# Binding the loops of a PrcB C-terminal domain

## The site and the starting interface

A site made of loops presents a binder with a double chemical problem. Its nonpolar side chains are best shielded from water, yet covering them also buries backbone amides and carbonyls, which then need hydrogen-bond partners. The target here, a PrcB C-terminal domain-containing protein from Tenacibaculum, presents such a site to a 90-residue minibinder. Every structure and binding effect described below is computed rather than measured.

Target sequence: MSQSSQINFIDLYQGSLHGAGEEGLAEGTLVIKSATDWESFLNKINSVNNISGQFNSIIDFSKNYVIVAVDSVRSTSGFSIKLTKAQDEKDKLIINVTNKGPKPTDMVAMALMQPIDIIVINKTNKKIIFVTK

Starting binder: MDDRRRRRRRLRPEDIQARTNEKGEFEIIVAEYDEEELRELLREAFPDIDLDFYPYPDFLGRDAVKVIMPPLSDEQRLKLARELERRLFQ

This is the structural model for those sequences.
């Protein structure tokens, strides 16, 4: 019987990119498995929003992957996107992607932003499956 | 005088608040901005949207203008946010 280690999620950054999505990030999820791809991703973000100084951007990809969830561009504050572990089975890892928004009657700031969540997980051969909630 | 008028007072995101009211109308409240200038700006940017302007003299201790609009789609709200950023936050 192969032993399947549980996958730990480490929060790296959760917030919003200010502006109208000038970085050109596609909404959706991304699994980053190499330092080269991670550097490319950080270069895109830092071209408009300099956020990499707010977290430890040095990642050992011999032991880890980075997972990113990016929301659509929003017209107000009060939105967020979050990655959480739903199921951690022998051969698959199911990750919830949860979008939250303000209630219509909530008072919010009128400003453009794009919510983002970035986590680190252990490197794994499990099939990674995203489920939008 | 011309430079001051062309640049207009810069606002920050917290100076413009938004919500949907109990009637389903979309409201923004713009703090410490001249109503006539705001009216001119918004009607130029949104000539096809019904806009009603009201003085709002004590919004968190600040004089403000409330603008009431019909229910706006997500696309219309994005357009509004982009125009506000271009015209007021610059």

The site comprises two target segments, Val73 to Ser75 and Pro104 to Leu112. In binder strand 1, Ile16, Ala18 and Thr20 form backbone hydrogen bonds with target Met110, Val108 and Pro104, respectively. Binder helix 2 rests against the shorter segment and against target Met110 and Leu112. Each candidate adds substitutions to the best binder so far, the incumbent, and is compared with it.

## Helix 2 and the shorter target loop

The first candidate is Q17E/R77K/L78T. In the starting binder, Gln17 lies against target Met107, Arg77 grazes target Ser75 and Met110, and Leu78 covers target Val73, Arg74 and Ser75. The predicted binding outlook is strongly negative, and no reliable pose emerges. A small, polar threonine may cover the loop poorly, although the other substitutions could contribute.

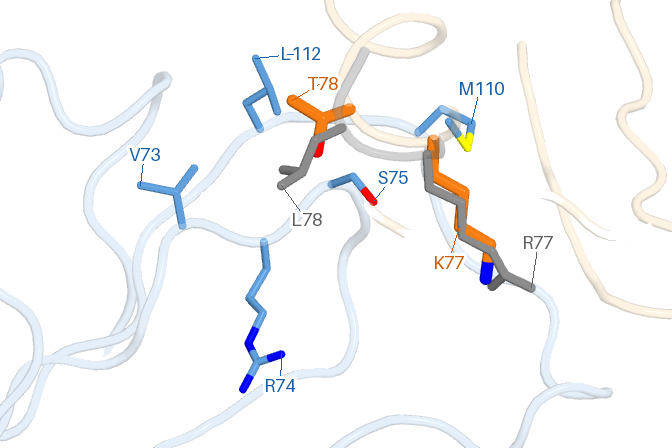
L78T and R77K near target Val73, Arg74 and Ser75, with old side chains in gray, new ones in orange and target residues in blue. Throughout, dashed lines are the polar contacts of just the one model drawn; a bond that most other predictions lack is treated as absent in the text.

A81R/F89I alters Ala81, which sits against target Ser75 and Leu112, and Phe89, which just reaches target Met110. The computed change in binding is a large decrease. The binder cannot be placed with confidence, plausibly because arginine needs far more room than a methyl group.

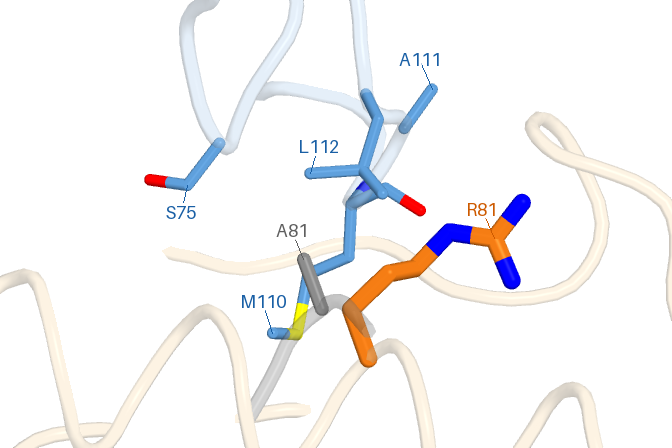
A81R beside target Ser75, Met110, Ala111 and Leu112.

R77H/A81N replaces the same alanine along with Arg77, the light contact to target Ser75 and Met110. The model suggests that affinity falls far below the incumbent's, and the pose is again uncertain. Even a modest polar side chain may crowd position 81, though its effect cannot be separated from that of the histidine.

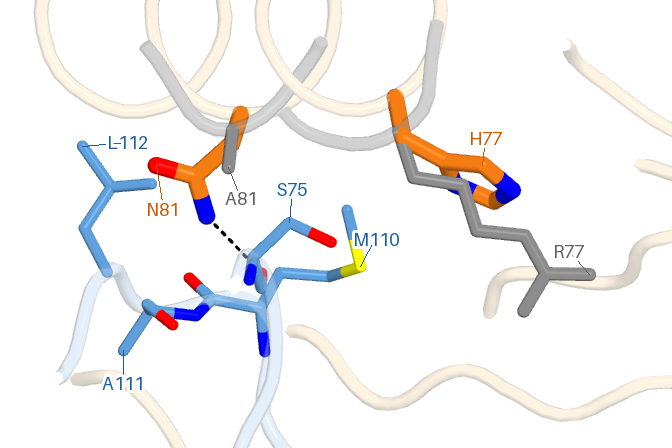
A81N and R77H near target Ser75, Met110 and Leu112.

## The strands and the target methionines

I16V/I28L/I29F spans strands 1 and 2. Ile16 bonds to and rests on target Met110, Ile28 has no persistent target contact, and Ile29 skims target Met107. Applied to the incumbent, these substitutions are predicted to favor binding, and all are carried forward. Val16 preserves the hydrogen bond and packing, Leu28 brushes target Met110, and Phe29 settles against target Met107. Binder Gln17 also gains target Val108, while binder Phe26 eases off target Met110. An aromatic face suits methionine's polarizable sulfur, so Phe29 is a plausible contributor, but it is not tested alone.

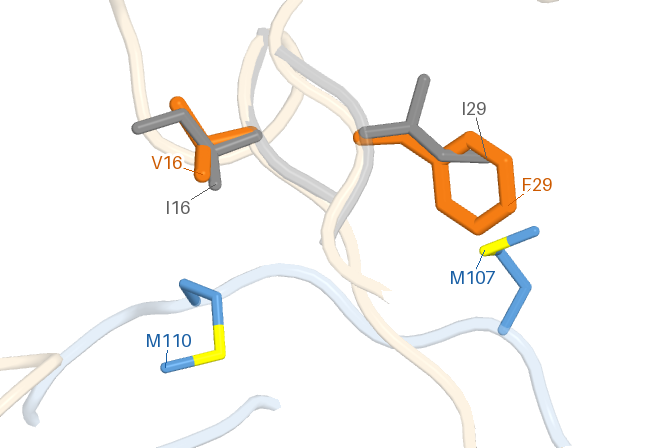
I16V and I29F with target Met107 and Met110.

Q17F/F29M changes Gln17, now against target Met107 and Val108, and Phe29, which shares that methionine. Modelled binding after these substitutions is weaker. Both new side chains keep their predecessors' partners, binder Phe26 and Leu28 close on target Met110, and binder Phe59 meets target Met107. The contacts do not explain the decline.

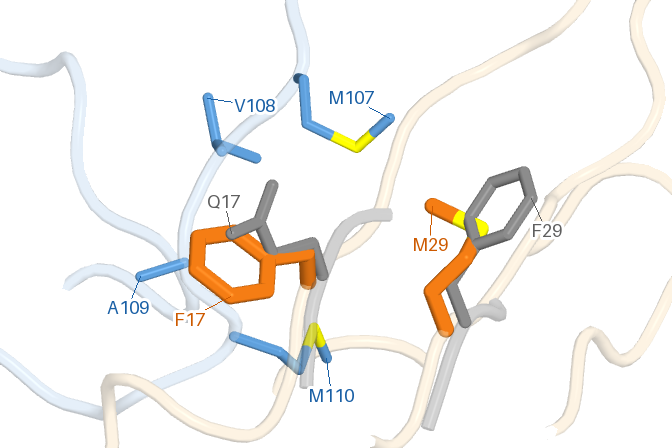
Q17F and F29M along target Met107 to Met110.

R19V/F26I/L28K replaces Arg19, which leans on target Met107, and Phe26 and Leu28, both at the fringe of target Met110. The outlook for binding is computed to be much poorer, with no dependable complex. Lysine may bring charge into nonpolar surroundings, and the other substitutions may remove support from the strands.

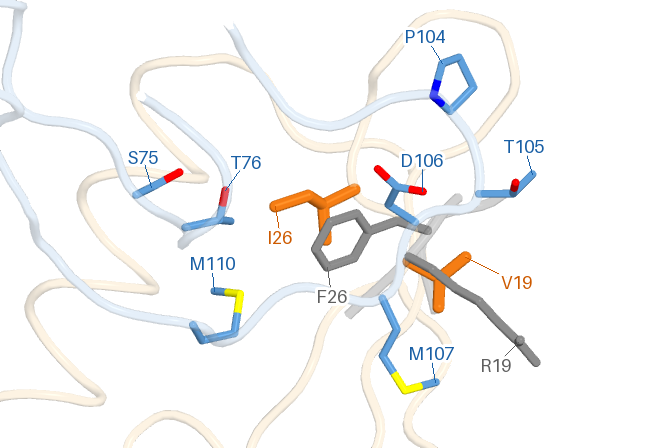
R19V and F26I near target Ser75, Pro104, Met107 and Met110.

## Packing across the helix and strands

L78V/F89L shortens Leu78, which covers target Val73 to Ser75, and removes the Phe89 ring from beside target Met110. The predicted effect is a decrease in binding. Val78 contacts target Leu112 instead, Leu89 has no lasting partner, and binder Pro13 leaves target Ala111. Binder Phe26 and Phe59 gain contacts with the target methionines, but these apparently cannot compensate. Valine may be too short to cover the loop.

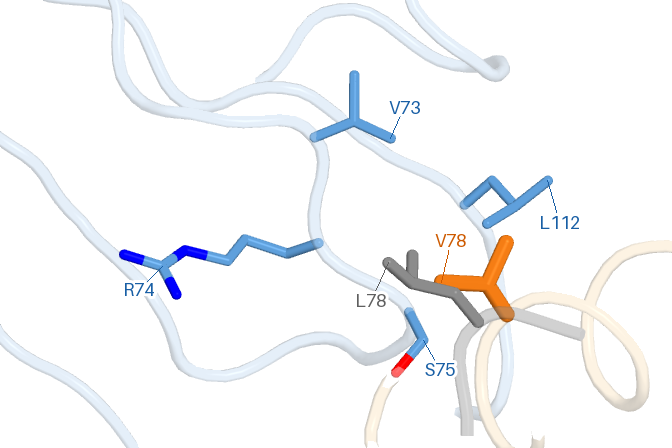
L78V with target Val73, Arg74, Ser75 and Leu112.

D58G/L78F changes that same leucine and Asp58, a binder loop residue with no stable target contact. According to the model, affinity stays about where it was, so the incumbent remains. Phe78 retains target Val73 to Ser75 and adds Leu112, while Gly58 stays unengaged. Binder Phe26 and Phe89 gain target Met110 and Ala111, respectively. Position 78 seems to need nonpolar reach, with no evident reward for exceeding leucine's.

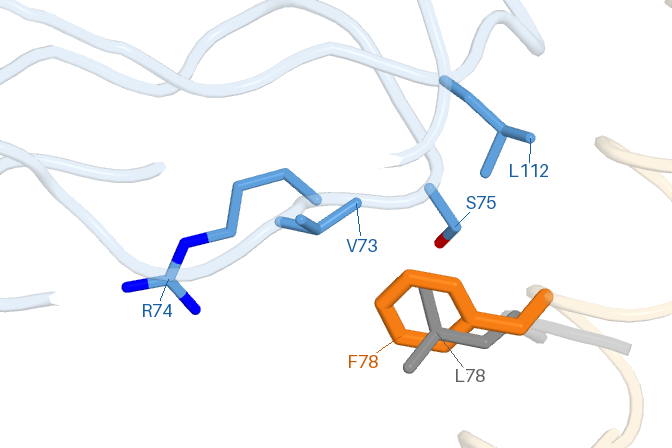
L78F with target Val73, Arg74, Ser75 and Leu112.

L28W/L80M alters two neighbors of target Met110: Leu28 touches it lightly and Leu80 firmly. On the incumbent, the pair is predicted to disfavor binding strongly. Trp28 now presses on that methionine, as does binder Phe26, but Met80 loses steady contact with the target. The bulky indole may displace the helix from a more useful contact.

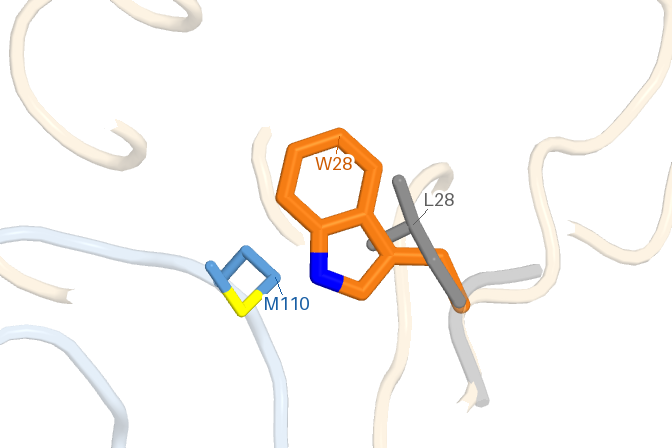
L28W beside target Met110.

In A18W/F29E/R77T, the original Ala18 bonds to target Val108 and abuts Met110, Phe29 covers target Met107, and Arg77 grazes target Ser75 and Met110. Binding is expected to be much weaker afterward, and no trustworthy pose is found. Tryptophan could obstruct backbone pairing, while a carboxylate is a poor partner for methionine.

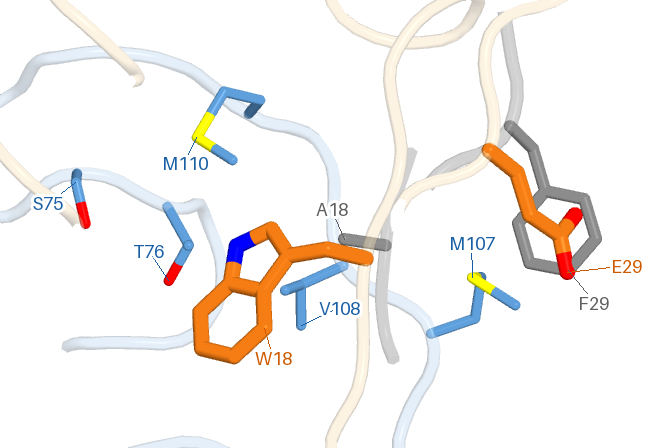
A18W and F29E near target Met107, Val108 and Met110.

P13D/E85P replaces Pro13, a loop residue resting on target Ala111, and Glu85, which skims target Leu112 from helix 2. The predicted outlook is negative. Asp13 meets target Ala109 instead, and Pro85 brushes target Met110. Binder Ala81 gains target Met110 and Ala111, whereas binder Leu78 loses target Val73 and binder Leu84 loses target Met110. This suggests a shifted helix, perhaps because proline cannot donate a backbone hydrogen bond.

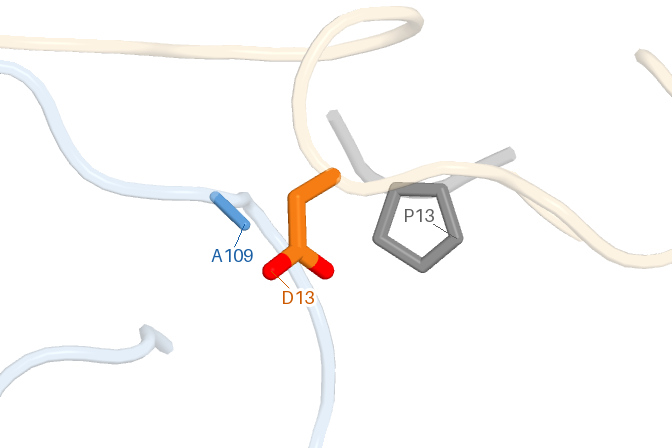
P13D near target Ala109, with the old binder superimposed on the new pose.

Q17A/A81Y trims Gln17, the neighbor of target Met107 and Val108, and enlarges Ala81, next to target Ser75 and Leu112. Computed binding shows a large decrease, and the binder's placement is unresolved. Every larger residue tried at position 81 accompanies this result, which suggests a tight space, although each comes with another substitution.

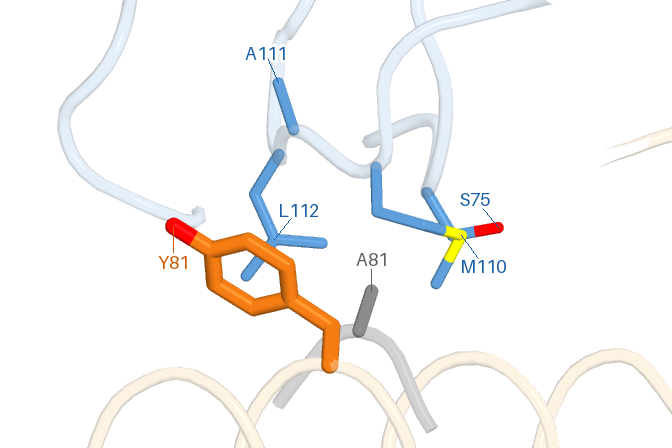
A81Y beside target Ser75, Met110, Ala111 and Leu112.

## Strand 1 along the longer target loop

Q17H/F29M/F89A changes Gln17 and Phe29, both on target Met107, together with Phe89 at the margin of target Met110. The model suggests lower affinity than before. His17 still contacts target Met107 and Val108, and Met29 keeps target Met107, joined by binder Phe59. Ala89 makes no steady contact, and binder Pro13 loses target Ala111. The loss of aromatic rings may matter, but no single cause is isolated.

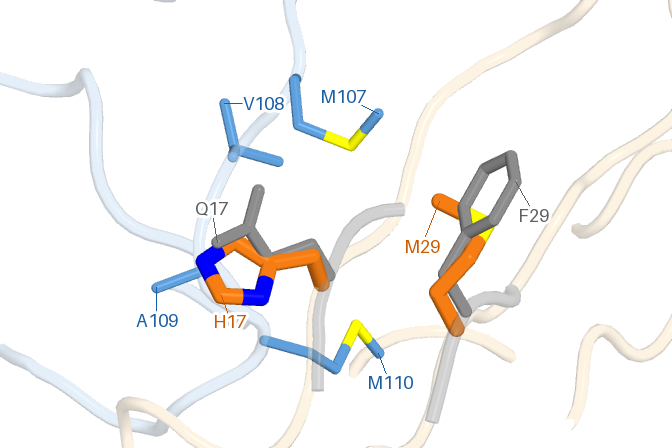
Q17H and F29M along target Met107 to Met110.

Q17D/R19E/F29M replaces Gln17, Arg19 and Phe29, which all lie against target Met107. Introduced into the incumbent, the set strongly disfavors predicted binding. Asp17 keeps that methionine but loses target Val108, Glu19 only skims target Pro104 to Met107, and Met29 scarcely reaches target Met107. Binder Phe26, Leu28 and Phe59 gain methionine contacts without rescuing the result. The carboxylates probably suit this surface poorly, and Glu19 may be repelled by target Asp106.

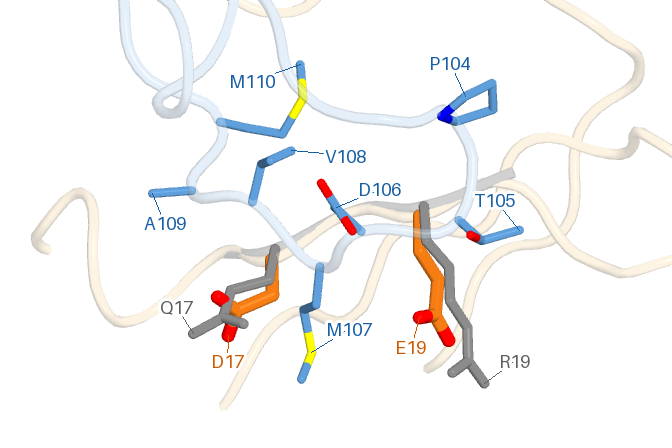
Q17D and R19E along target Pro104 to Met110.

Q17Y/T20L alters Gln17, on target Met107 and Val108, and Thr20, which bonds to and rests on target Pro104. Binding is modelled as much weaker. Yet Tyr17 keeps its partners and adds target Ala109, Leu20 preserves the threonine's interactions, and binder Arg19 and Phe59 gain target Thr105 and Met107, respectively. Nothing in these contacts accounts for the loss.

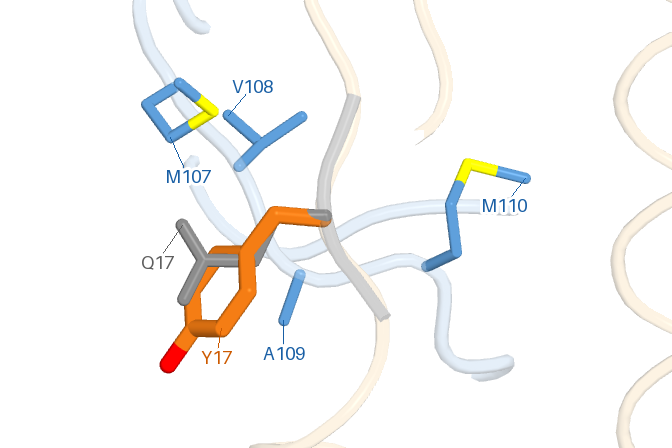
Q17Y with target Met107, Val108, Ala109 and Met110.

## The surroundings of target Met110

L84I/F89Y changes Leu84, seated against target Met110, and Phe89, which only grazes it. The computed binding outlook is positive, and this candidate becomes the incumbent. Ile84 maintains the packing, Tyr89 hydrogen-bonds to the backbone of target Met110, and binder Glu85 gains a hydrogen bond to the backbone of target Leu112. The tyrosine hydroxyl plausibly satisfies a backbone group that phenylalanine cannot, although Ile84 may share the credit.

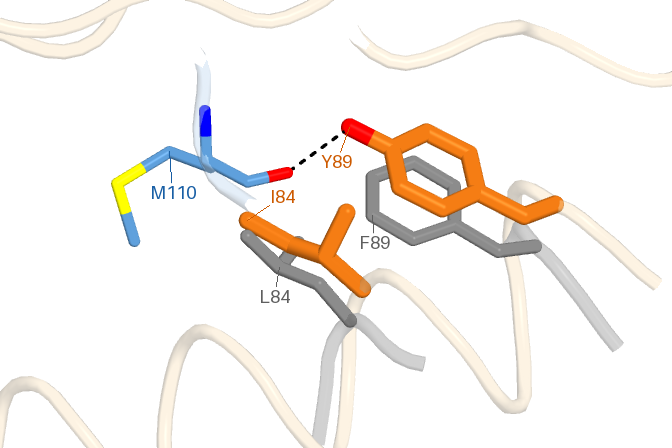
L84I and F89Y around target Met110.

L28Q/F29Y/R77Q replaces Phe29, on target Met107, and two marginal contacts: Leu28 near target Met110, and Arg77 near target Ser75 and Met110. Essentially no change in binding is predicted, and the incumbent is retained. Each new residue reproduces the old contacts. Positions 28 and 77 apparently tolerate a neutral amide, while tyrosine preserves the aromatic face at 29.

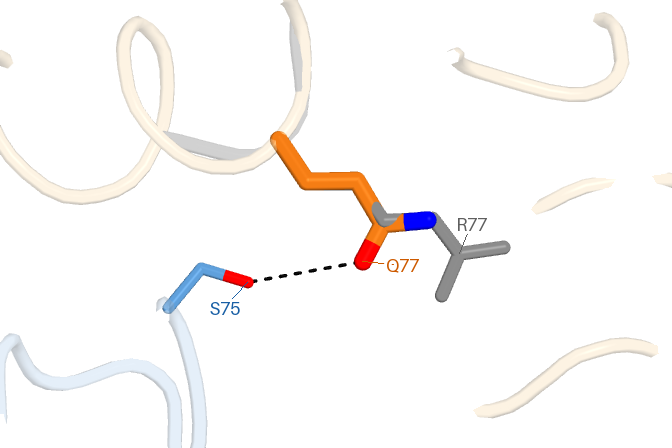
R77Q beside target Ser75.

T20L/L80F/Y89E alters Thr20, paired with target Pro104, and Leu80 and Tyr89, which respectively pack against and hydrogen-bond to target Met110. The model puts affinity far lower and yields no convincing pose. Glutamate cannot replace the tyrosine's ring or hydroxyl donor, and phenylalanine may crowd position 80. T20L is also suspect, since both candidates containing it fare very poorly.

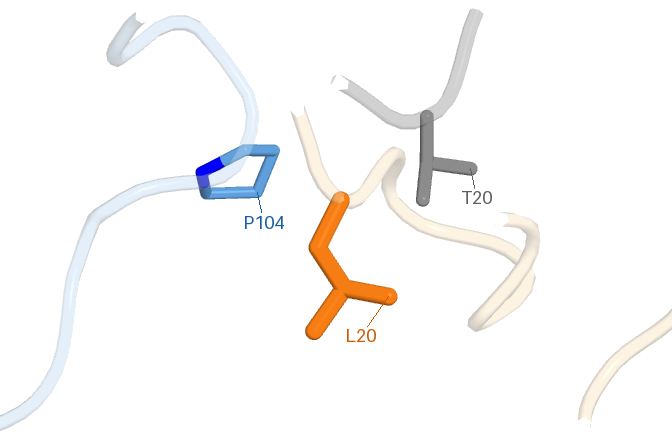
T20L beside target Pro104.

## What the target asks of a binder

The best design overall carries I16V/I28L/I29F/L84I/F89Y. It is predicted to bind far better than the starting design, and its interface is modelled with confidence.

Final binder: MDDRRRRRRRLRPEDVQARTNEKGEFELFVAEYDEEELRELLREAFPDIDLDFYPYPDFLGRDAVKVIMPPLSDEQRLKLAREIERRLYQ

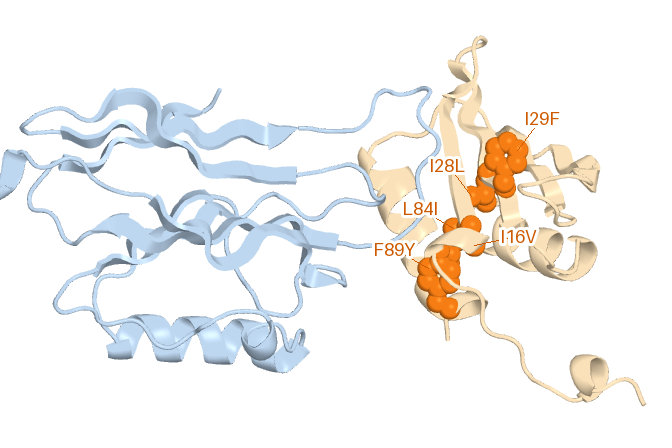
The final complex, with the target in pale blue, the binder in pale orange and side chains that differ from the start as orange spheres.

The predictions favor a binder that pairs with the backbone of the longer target loop while enclosing its methionines. Binder Val16, Ala18 and Thr20 supply the backbone pairing, and Glu85 and Tyr89 add hydrogen bonds to the backbone of target Leu112 and Met110. Aliphatic side chains at binder positions 16, 18, 80 and 84 surround target Met110, while binder Gln17, Arg19 and an aromatic ring at 29 cover target Met107. The shorter loop is best served by leucine or phenylalanine at binder position 78 and a small alanine at 81. Binder Pro13 and Arg82 complete the interface at target Ala111 and Leu112.

Because substitutions are always tested together, preferences at single positions remain inferences. The predictions argue against enlarging binder Ala18 or Ala81, shortening Leu78, placing acids near target Met107, or putting lysine or tryptophan at binder position 28 or proline in helix 2. They favor keeping binder Gln17, Thr20, Leu80 and the rings at 29 and 89. Additional contacts alone are a poor guide, as several candidates gain them while predicted binding falls.